# Nanobody variants against an Aeromicrobium DUF3052 protein

How does a binder grip a surface where nonpolar side chains lie among charges and exposed backbone? Covering the nonpolar parts is favorable, but each polar group that gives up its water needs a new partner. This site on a DUF3052 domain-containing protein from Aeromicrobium poses that problem, and the designs here form a ranked series of nanobody variants against it.

Target sequence: MSTDVTNAEKLRISDGFVVWVIGTTVEETSLLDPMPEGAEMIETRDEEEPEPVDAAILFADERTQLADSFDEVLPQLGSIPVVWVAFPVHDDQIGEDAIQELVADYGWYAVESILLDDSFAALRIEQE

Starting nanobody: AVQLQASGGGFVQPGGSLRLSCAASGFTSDDITFGWFRQAPGKEREFVSAITWVLGGTYYADSVKGRFTISRDNSKNTVYLQMNSLRAEDTATYYCAANEGYEIMKPEGYDYWGQGTQVTVSS

Co-folded model of the target and the binder:
């Protein structure tokens, strides 16, 4: 049965991870449940003395929202080992191709694409 | 197991076009990605293009952007690679591949491979 893998596991989240979630709502954070043992989400990082994080997830349901979020957090993303853009699957407001185009303007590109559930998918992005 | 049958290779002059097809069967996961890779003699296998089956996102190597187009026909379980404005550098054996994980670009992440089809671009 391939349904035993949790969304957190698909997103490469392991025990004890600190996961930075950006642009999220309460409903969207429940997508990560159940989290691995000791793993936690943070919504805020200090730009000058950022707390180390193991993963970042940018939640976006519109292209403008993603662009604004990416502009704001870009200086911090290069030091984070695992970076995802999570987006709703049924809407023409945002999708894989739009995300690829947007992050390419910043020198980032998609390396993995996954389905999280019936409503959300995610692209893992890397720079260069 | 996923089975892949690639076809459509041939000989073409520079500037010409070819369309490759990859017929697929036996996949059960919605998280399947199909990719085209190529290998010239003495070179490593390199990524050309990929498409995510359900989401339909398309991905291209920089060297082929604007010239190649990947597409799918879900009713025929077939992936296509339309290759336009072909160059001598595009000469290679082209392979269709798939993975039921999440990999887009790395050949090591692809679990299923078809036999190659030869594309030769020569004046």
């Amino acid at each position: 049965m391939s349904t035993d893998v949790t969304n957190a596991e698909k997103l490469r989240i392991s025990d004890g991870f600190v996961v930075w979630v950006i642009g999220t709502t309460v409903e969207e954070t429940s997508l990560l449940d159940p989290m691995p043992e000791g793993a936690e989400m943070i919504e805020t990082r200090d730009e000058e003395e950022p707390e180390p994080v193991d993963a970042a997830i940018l939640f976006a349901d519109e292209r403008t929202q993603l662009a604004d979020s990416f502009d704001e957090v870009l200086p911090q993303l290069g030091s984070i080992p695992v970076v995802w853009v999570a987006f709703p699957v049924h809407d023409d407001q945002i999708g894989e191709d739009a995300i690829q185009e947007l992050v390419a303007d910043y020198g980032w590109y998609a390396v993995e694409s996954i389905l999280l559930d019936d409503s959300f998918a995610a692209l893992r992005i890397e720079q260069e | 197991a996923v089975q892949l049958q690639a076809s459509g290779g041939g000989f073409v002059q520079p500037g010409g076009s070819l369309r490759l097809s990859c017929a697929a069967s036996g996949f059960t996961s919605d998280d399947i990605t199909f990719g085209w890779f190529r290998q010239a003699p003495g070179k490593e296998r390199e990524f050309v293009s990929a498409i995510t089956w359900v989401l339909g996102g398309t991905y291209y190597a920089d060297s082929v952007k604007g010239r190649f187009t990947i597409s799918r026909d879900n009713s025929k379980n077939t992936v296509y690679l339309q290759m336009n404005s072909l160059r001598a550098e595009d000469t290679a054996t082209y392979y269709c591949a798939a993975n039921e994980g999440y990999e887009i670009m790395k050949p090591e992440g692809y679990d299923y491979w078809g036999q190659g089809t030869q594309v030769t671009v020569s004046s």

Numbering runs sequentially along each chain and follows no antibody scheme. Every structure and outcome here is a computed view of the interface, not a laboratory measurement.

At the start, the binder's CDR1 loop meets target Leu115. CDR2 covers the target's helical Glu96, Asp97 and Gln100 and nearby nonpolar residues, while CDR3 lies along the target strand from Ala110 to Ile114. Each design adds a mutation to the best variant so far, called the reference.

## 1. I104L

Binder Ile104, in CDR3, rests against target Ala110, Val111 and Glu112, and its backbone hydrogen-bonds to that of Val111. In summary, I104L is a large predicted improvement and becomes the reference.

Leucine keeps these contacts and also reaches target Ser113, although binder Tyr102 loses touch with target Lys10, and binder Met105 with target Tyr109. Leucine and isoleucine are isomers, so the gain probably reflects shape: branching farther from the backbone may fit this strand better.

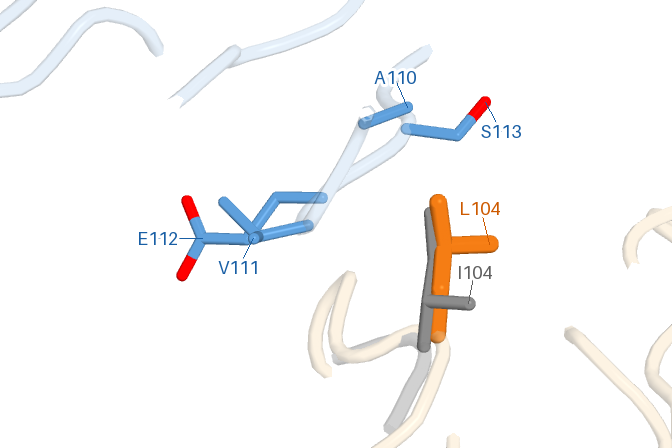
I104L, with the old side chain in gray, the new one in orange, and target Ala110, Val111, Glu112 and Ser113 in blue. Throughout, dashed lines are the polar contacts of just the one model drawn; the text counts only contacts that most of the models share.

## 2. D31N

Binder Asp31, in CDR1, touches target Leu115 and hydrogen-bonds to its backbone. The predicted binding outlook for D31N is positive, and the mutation is carried forward.

Asparagine retains both interactions and adds contact with target Ile114. A neutral amide is probably cheaper than a carboxylate to bury beside nonpolar residues, and it can donate hydrogen bonds as well as accept them.

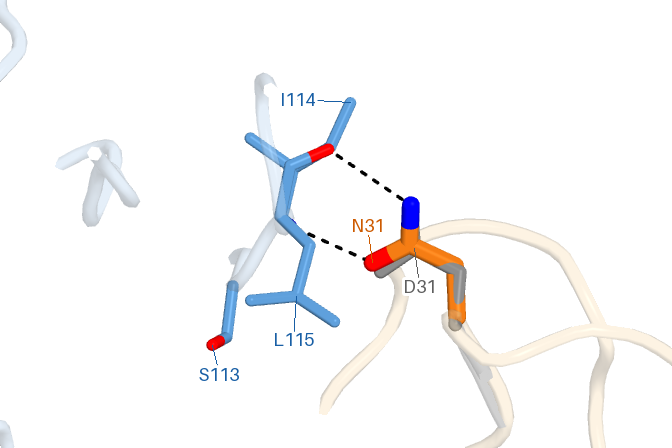
D31N beside target Ser113, Ile114 and Leu115.

## 3. L104N

Binder Leu104 spans target Ala110 through Ser113 and pairs with the Val111 backbone. With L104N, the modelled hold on the target is far looser, so the reference stays.

Asparagine preserves the backbone bond but packs only against Glu112. Binder Tyr102 also loses its backbone bond to target Ser113, and binder Thr52 its packing against target Glu96. A salt bridge appears between binder Glu103 and target Arg124, but apparently cannot replace the lost nonpolar contact.

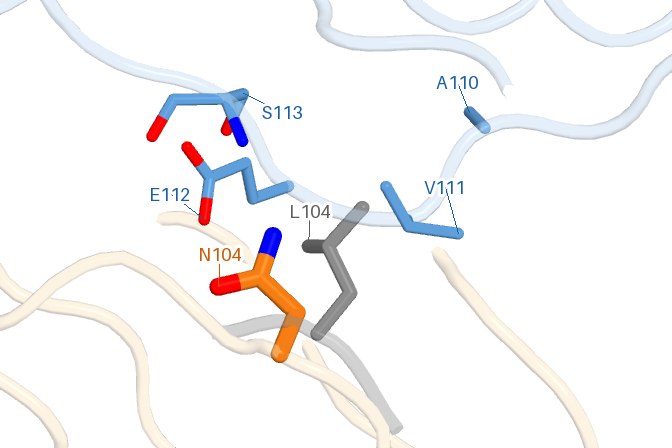
L104N along the target stretch from Ala110 to Ser113.

## 4. G57P

Binder Gly57, in CDR2, hydrogen-bonds through its backbone to target Glu96. There is reason to expect that G57P makes binding much weaker, and it is set aside.

The variant has no reliable placement on the target, so its contacts cannot be read. Proline adds bulk, restricts the backbone and lacks an amide hydrogen, any of which could disturb this loop.

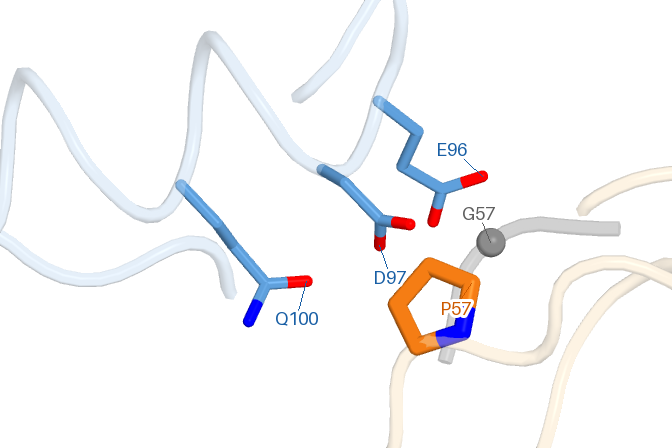
G57P near target Glu96, Asp97 and Gln100.

## 5. G57K

Binder Gly57, with its backbone bond to target Glu96, now becomes lysine. The prediction for G57K amounts to a large setback, and glycine stays.

Again the bound arrangement is uncertain. Lysine has an amide hydrogen, so the lack of one cannot explain both results. More likely, the loop needs glycine's small size or its unusual range of backbone angles.

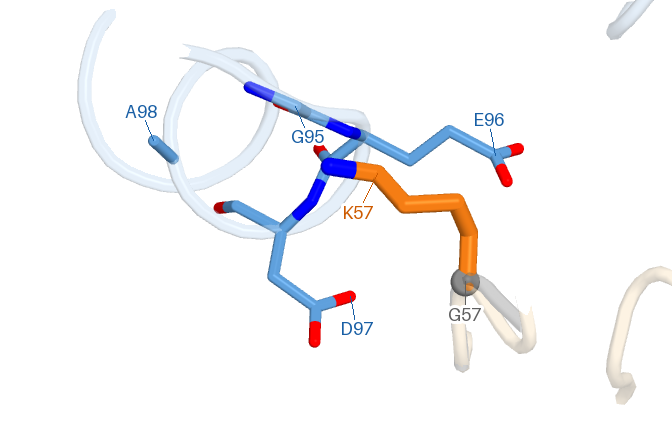
G57K laid onto the reference's pose, with target Gly95, Glu96, Asp97 and Ala98.

## 6. Y59K

Binder Tyr59, in CDR2, hydrogen-bonds to target Glu96 and lies against both it and Gln100. The computed binding outlook for Y59K is strongly negative, leaving the reference unchanged.

No dependable complex emerges. Lysine might seem a natural partner for glutamate, but its flexible chain probably cannot replace a broad ring that holds a hydroxyl in position.

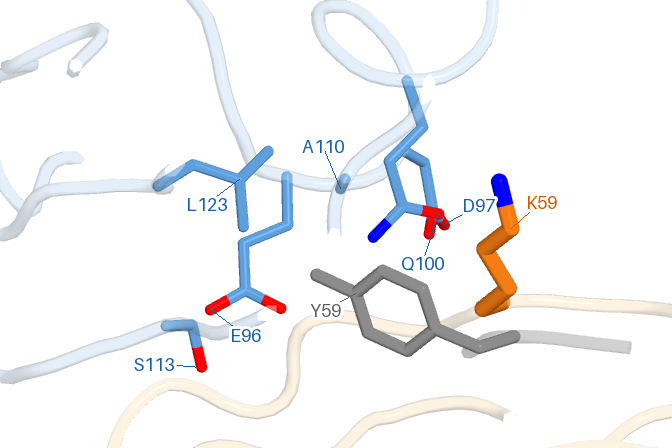
Y59K with target residues including Glu96, Asp97 and Gln100.

## 7. L55H

Binder Leu55, in CDR2, nestles against target Val89, Glu96 and Ala121. Changing it to histidine is predicted to loosen the hold greatly, so leucine remains.

The binder's position becomes too uncertain to assign contacts. A polar, rigid imidazole plausibly makes a poor match for the valine and alanine here.

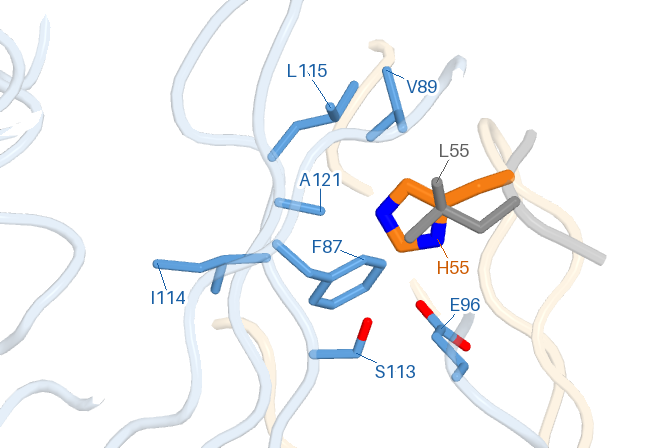
L55H amid target residues including Phe87, Val89, Glu96 and Ala121.

## 8. L104F

Binder Leu104, which contacts target Ala110 through Ser113, is replaced by phenylalanine. L104F can be expected to weaken binding and is not kept.

Phenylalanine holds the Val111 backbone bond and most of the packing but misses Ser113. Among other shifts, binder Tyr102 loses its backbone bond to Ser113, while binder Glu103 pairs with target Arg124 but nears the like-charged Glu126. Nonpolar character alone seems insufficient without the matching shape.

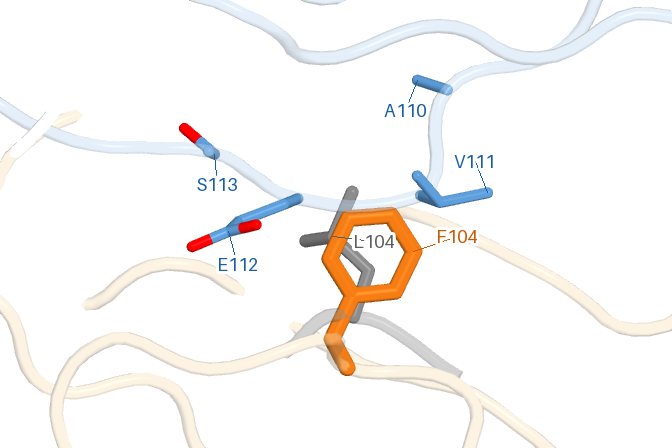
L104F against target Ala110, Val111, Glu112 and Ser113.

## 9. L55F

Phenylalanine now replaces binder Leu55, the neighbor of target Val89, Glu96 and Ala121. Overall, L55F is a large computed setback, and the reference stands.

No trustworthy binding geometry is found. Because polar and nonpolar rings both fare badly, this spot probably favors leucine's smaller, aliphatic shape.

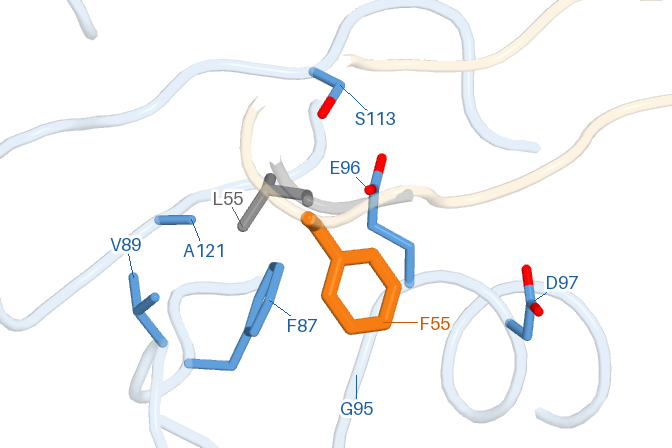
L55F laid onto the reference's pose, with target residues including Phe87, Val89, Glu96 and Ala121.

## 10. T58H

Binder Thr58, in CDR2, uses its backbone to hydrogen-bond with target Asp97 and Gln100. For T58H the modelled binding outlook is positive, and it joins I104L and D31N in the reference.

Histidine keeps those bonds, while its side chain rests on Asp97 and hydrogen-bonds to it. Elsewhere, binder Tyr102 gains a bond to the target's Lys10 backbone and contact with Arg12 and Trp84, though binder Asn31 stops packing against target Leu115. The closer engagement of Asp97 is a likely cause, perhaps helped by the Tyr102 contacts.

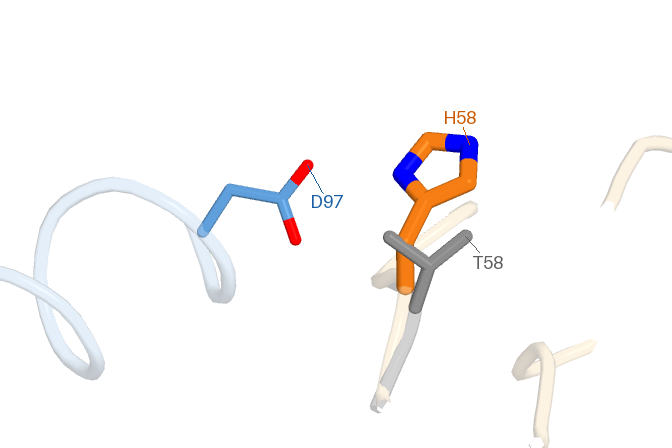
T58H beside target Asp97.

## 11. T33I

Binder Thr33, in CDR1, has no consistent contact with the target. With T33I, the predicted hold is about the same, and the reference keeps threonine.

Isoleucine only grazes target Ser113, while binder Val54 and Leu55 lose contact with target Leu115. The position may be too peripheral for extra nonpolar surface to help.

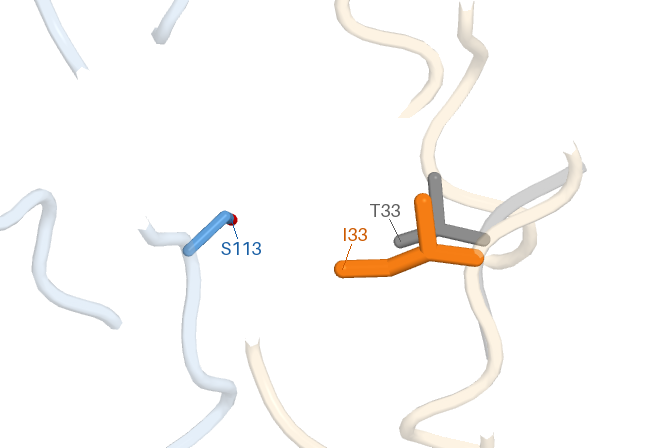
T33I near target Ser113.

## 12. Y59H

Binder Tyr59, hydrogen-bonded to target Glu96 and lying against it and Gln100, becomes histidine. Y59H is expected to make binding much weaker, so tyrosine stays.

Histidine touches and hydrogen-bonds to both residues, so its own contacts do not explain the result. Among changes elsewhere, binder Gly57 loses its bond to Glu96, and binder Tyr102 loses its Lys10 bond and Trp84 contact on the target. Tyrosine's longer ring system may support the wider interface in a way that neither histidine nor lysine can.

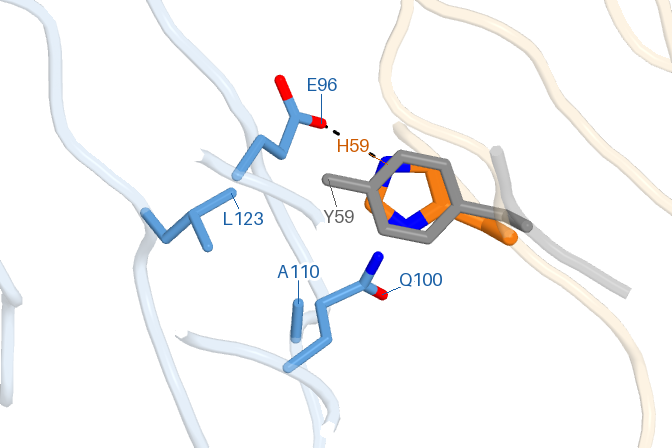
Y59H with target Glu96, Gln100, Ala110 and Leu123.

## 13. D30T

Binder Asp30, in CDR1, just brushes target Leu115. In sum, D30T is a predicted setback and is dropped.

Threonine makes similarly faint contact, while binder Tyr102 loses its bond to target Lys10 and its packing with Arg12 and Trp84. The local contacts offer no explanation, which suggests an indirect effect.

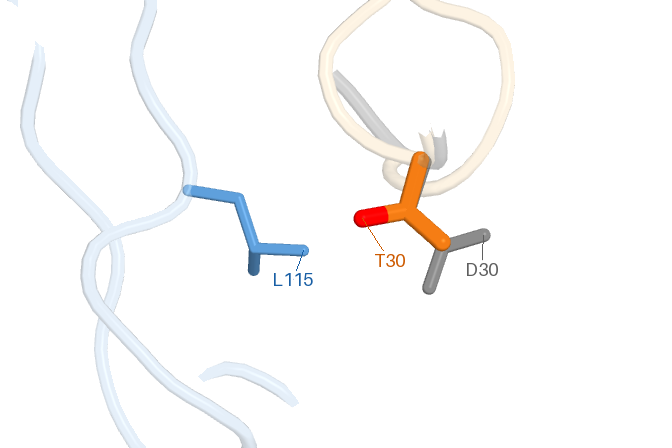
D30T near target Leu115.

## 14. D30W

Binder Asp30, at the fringe of target Leu115, next becomes tryptophan. The predicted binding outlook for D30W is strongly negative, and aspartate is retained.

Tryptophan does settle against Leu115, but binder Tyr102 suffers the same losses as with threonine. Aspartate may help set the loop arrangement, with a bulky replacement disturbing it more.

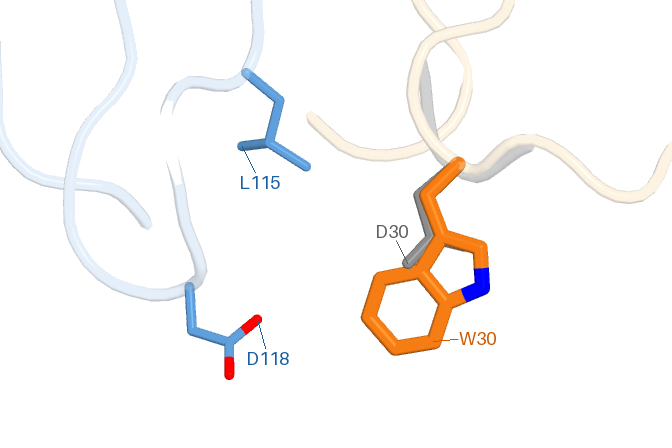
D30W near target Leu115 and Asp118.

## 15. L104D

Binder Leu104 covers target Ala110 through Ser113 and bonds to the Val111 backbone. Changing it to aspartate leaves the computed hold far looser, so the reference is kept.

This variant cannot be placed with confidence. As with asparagine, nonpolar packing is probably lost, and the added charge may also repel target Glu112.

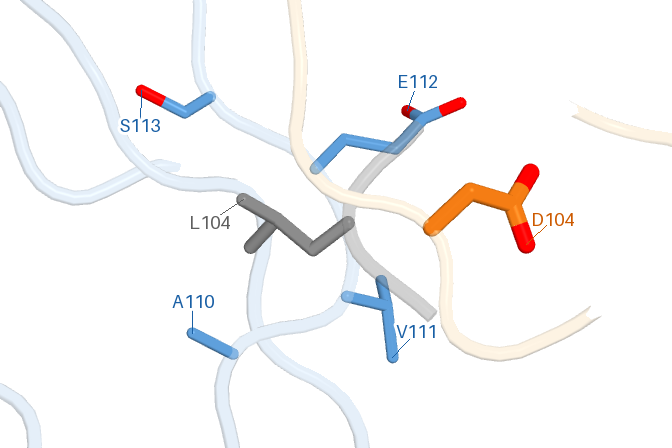
L104D laid onto the reference's pose, along target Ala110 to Ser113.

## 16. Y102I

Binder Tyr102, in CDR3, contacts target Lys10, Arg12, Trp84, Glu112 and Ile114. Its side chain bonds to the Lys10 backbone, and its own backbone pairs with that of Ser113. There is reason to expect weaker binding from Y102I, which is not adopted.

Isoleucine keeps the backbone pairing and touches target Glu112 through Ile114, but no longer reaches Lys10, Arg12 or Trp84. Tyrosine's length and hydroxyl probably let it bridge these parts of the site.

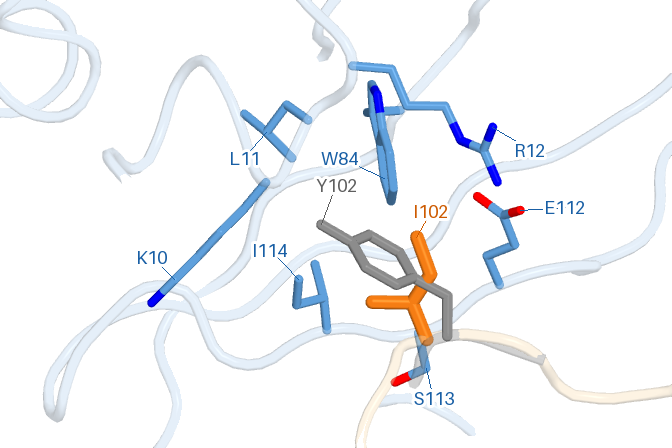
Y102I with target residues including Lys10, Arg12, Trp84, Ser113 and Ile114.

## The final design and the target's preferences

Design 10, carrying D31N, T58H and I104L, ranks best. Its interface is modelled with confidence, and its predicted binding is far better than that of the start.

Final nanobody: AVQLQASGGGFVQPGGSLRLSCAASGFTSDNITFGWFRQAPGKEREFVSAITWVLGGHYYADSVKGRFTISRDNSKNTVYLQMNSLRAEDTATYYCAANEGYELMKPEGYDYWGQGTQVTVSS

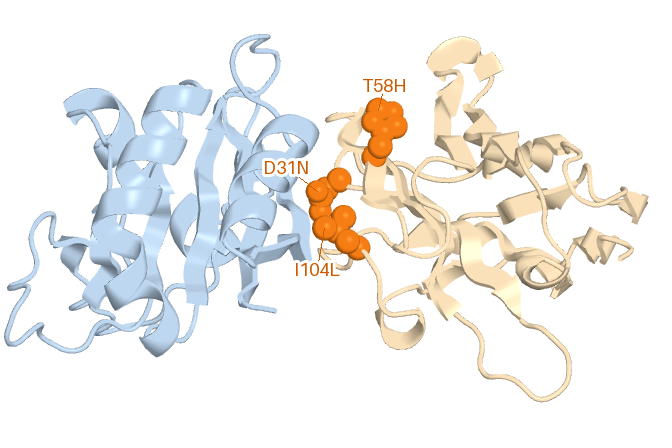
The final complex, with the target in pale blue, the binder in pale orange, and the side chains changed by D31N, T58H and I104L as orange spheres.

The predictions favor a binder that holds the target's strand with CDR3 and its acidic helix with CDR2. Along the strand, they favor backbone pairing supported by leucine at binder position 104, a far-reaching tyrosine at 102 and, from CDR1, a neutral amide at 31. Around the helix, they favor an aliphatic leucine at binder position 55, glycine at 57, histidine at 58 to engage target Asp97, and tyrosine at 59 to engage target Glu96.

They argue against rings at binder position 55, polar or aromatic residues at 104, and the tested replacements for Gly57, Tyr59 and Tyr102, including lysines near the acidic helix. They also favor keeping binder Asp30 despite its faint contact, since extra packing at one position can come with losses elsewhere in the interface.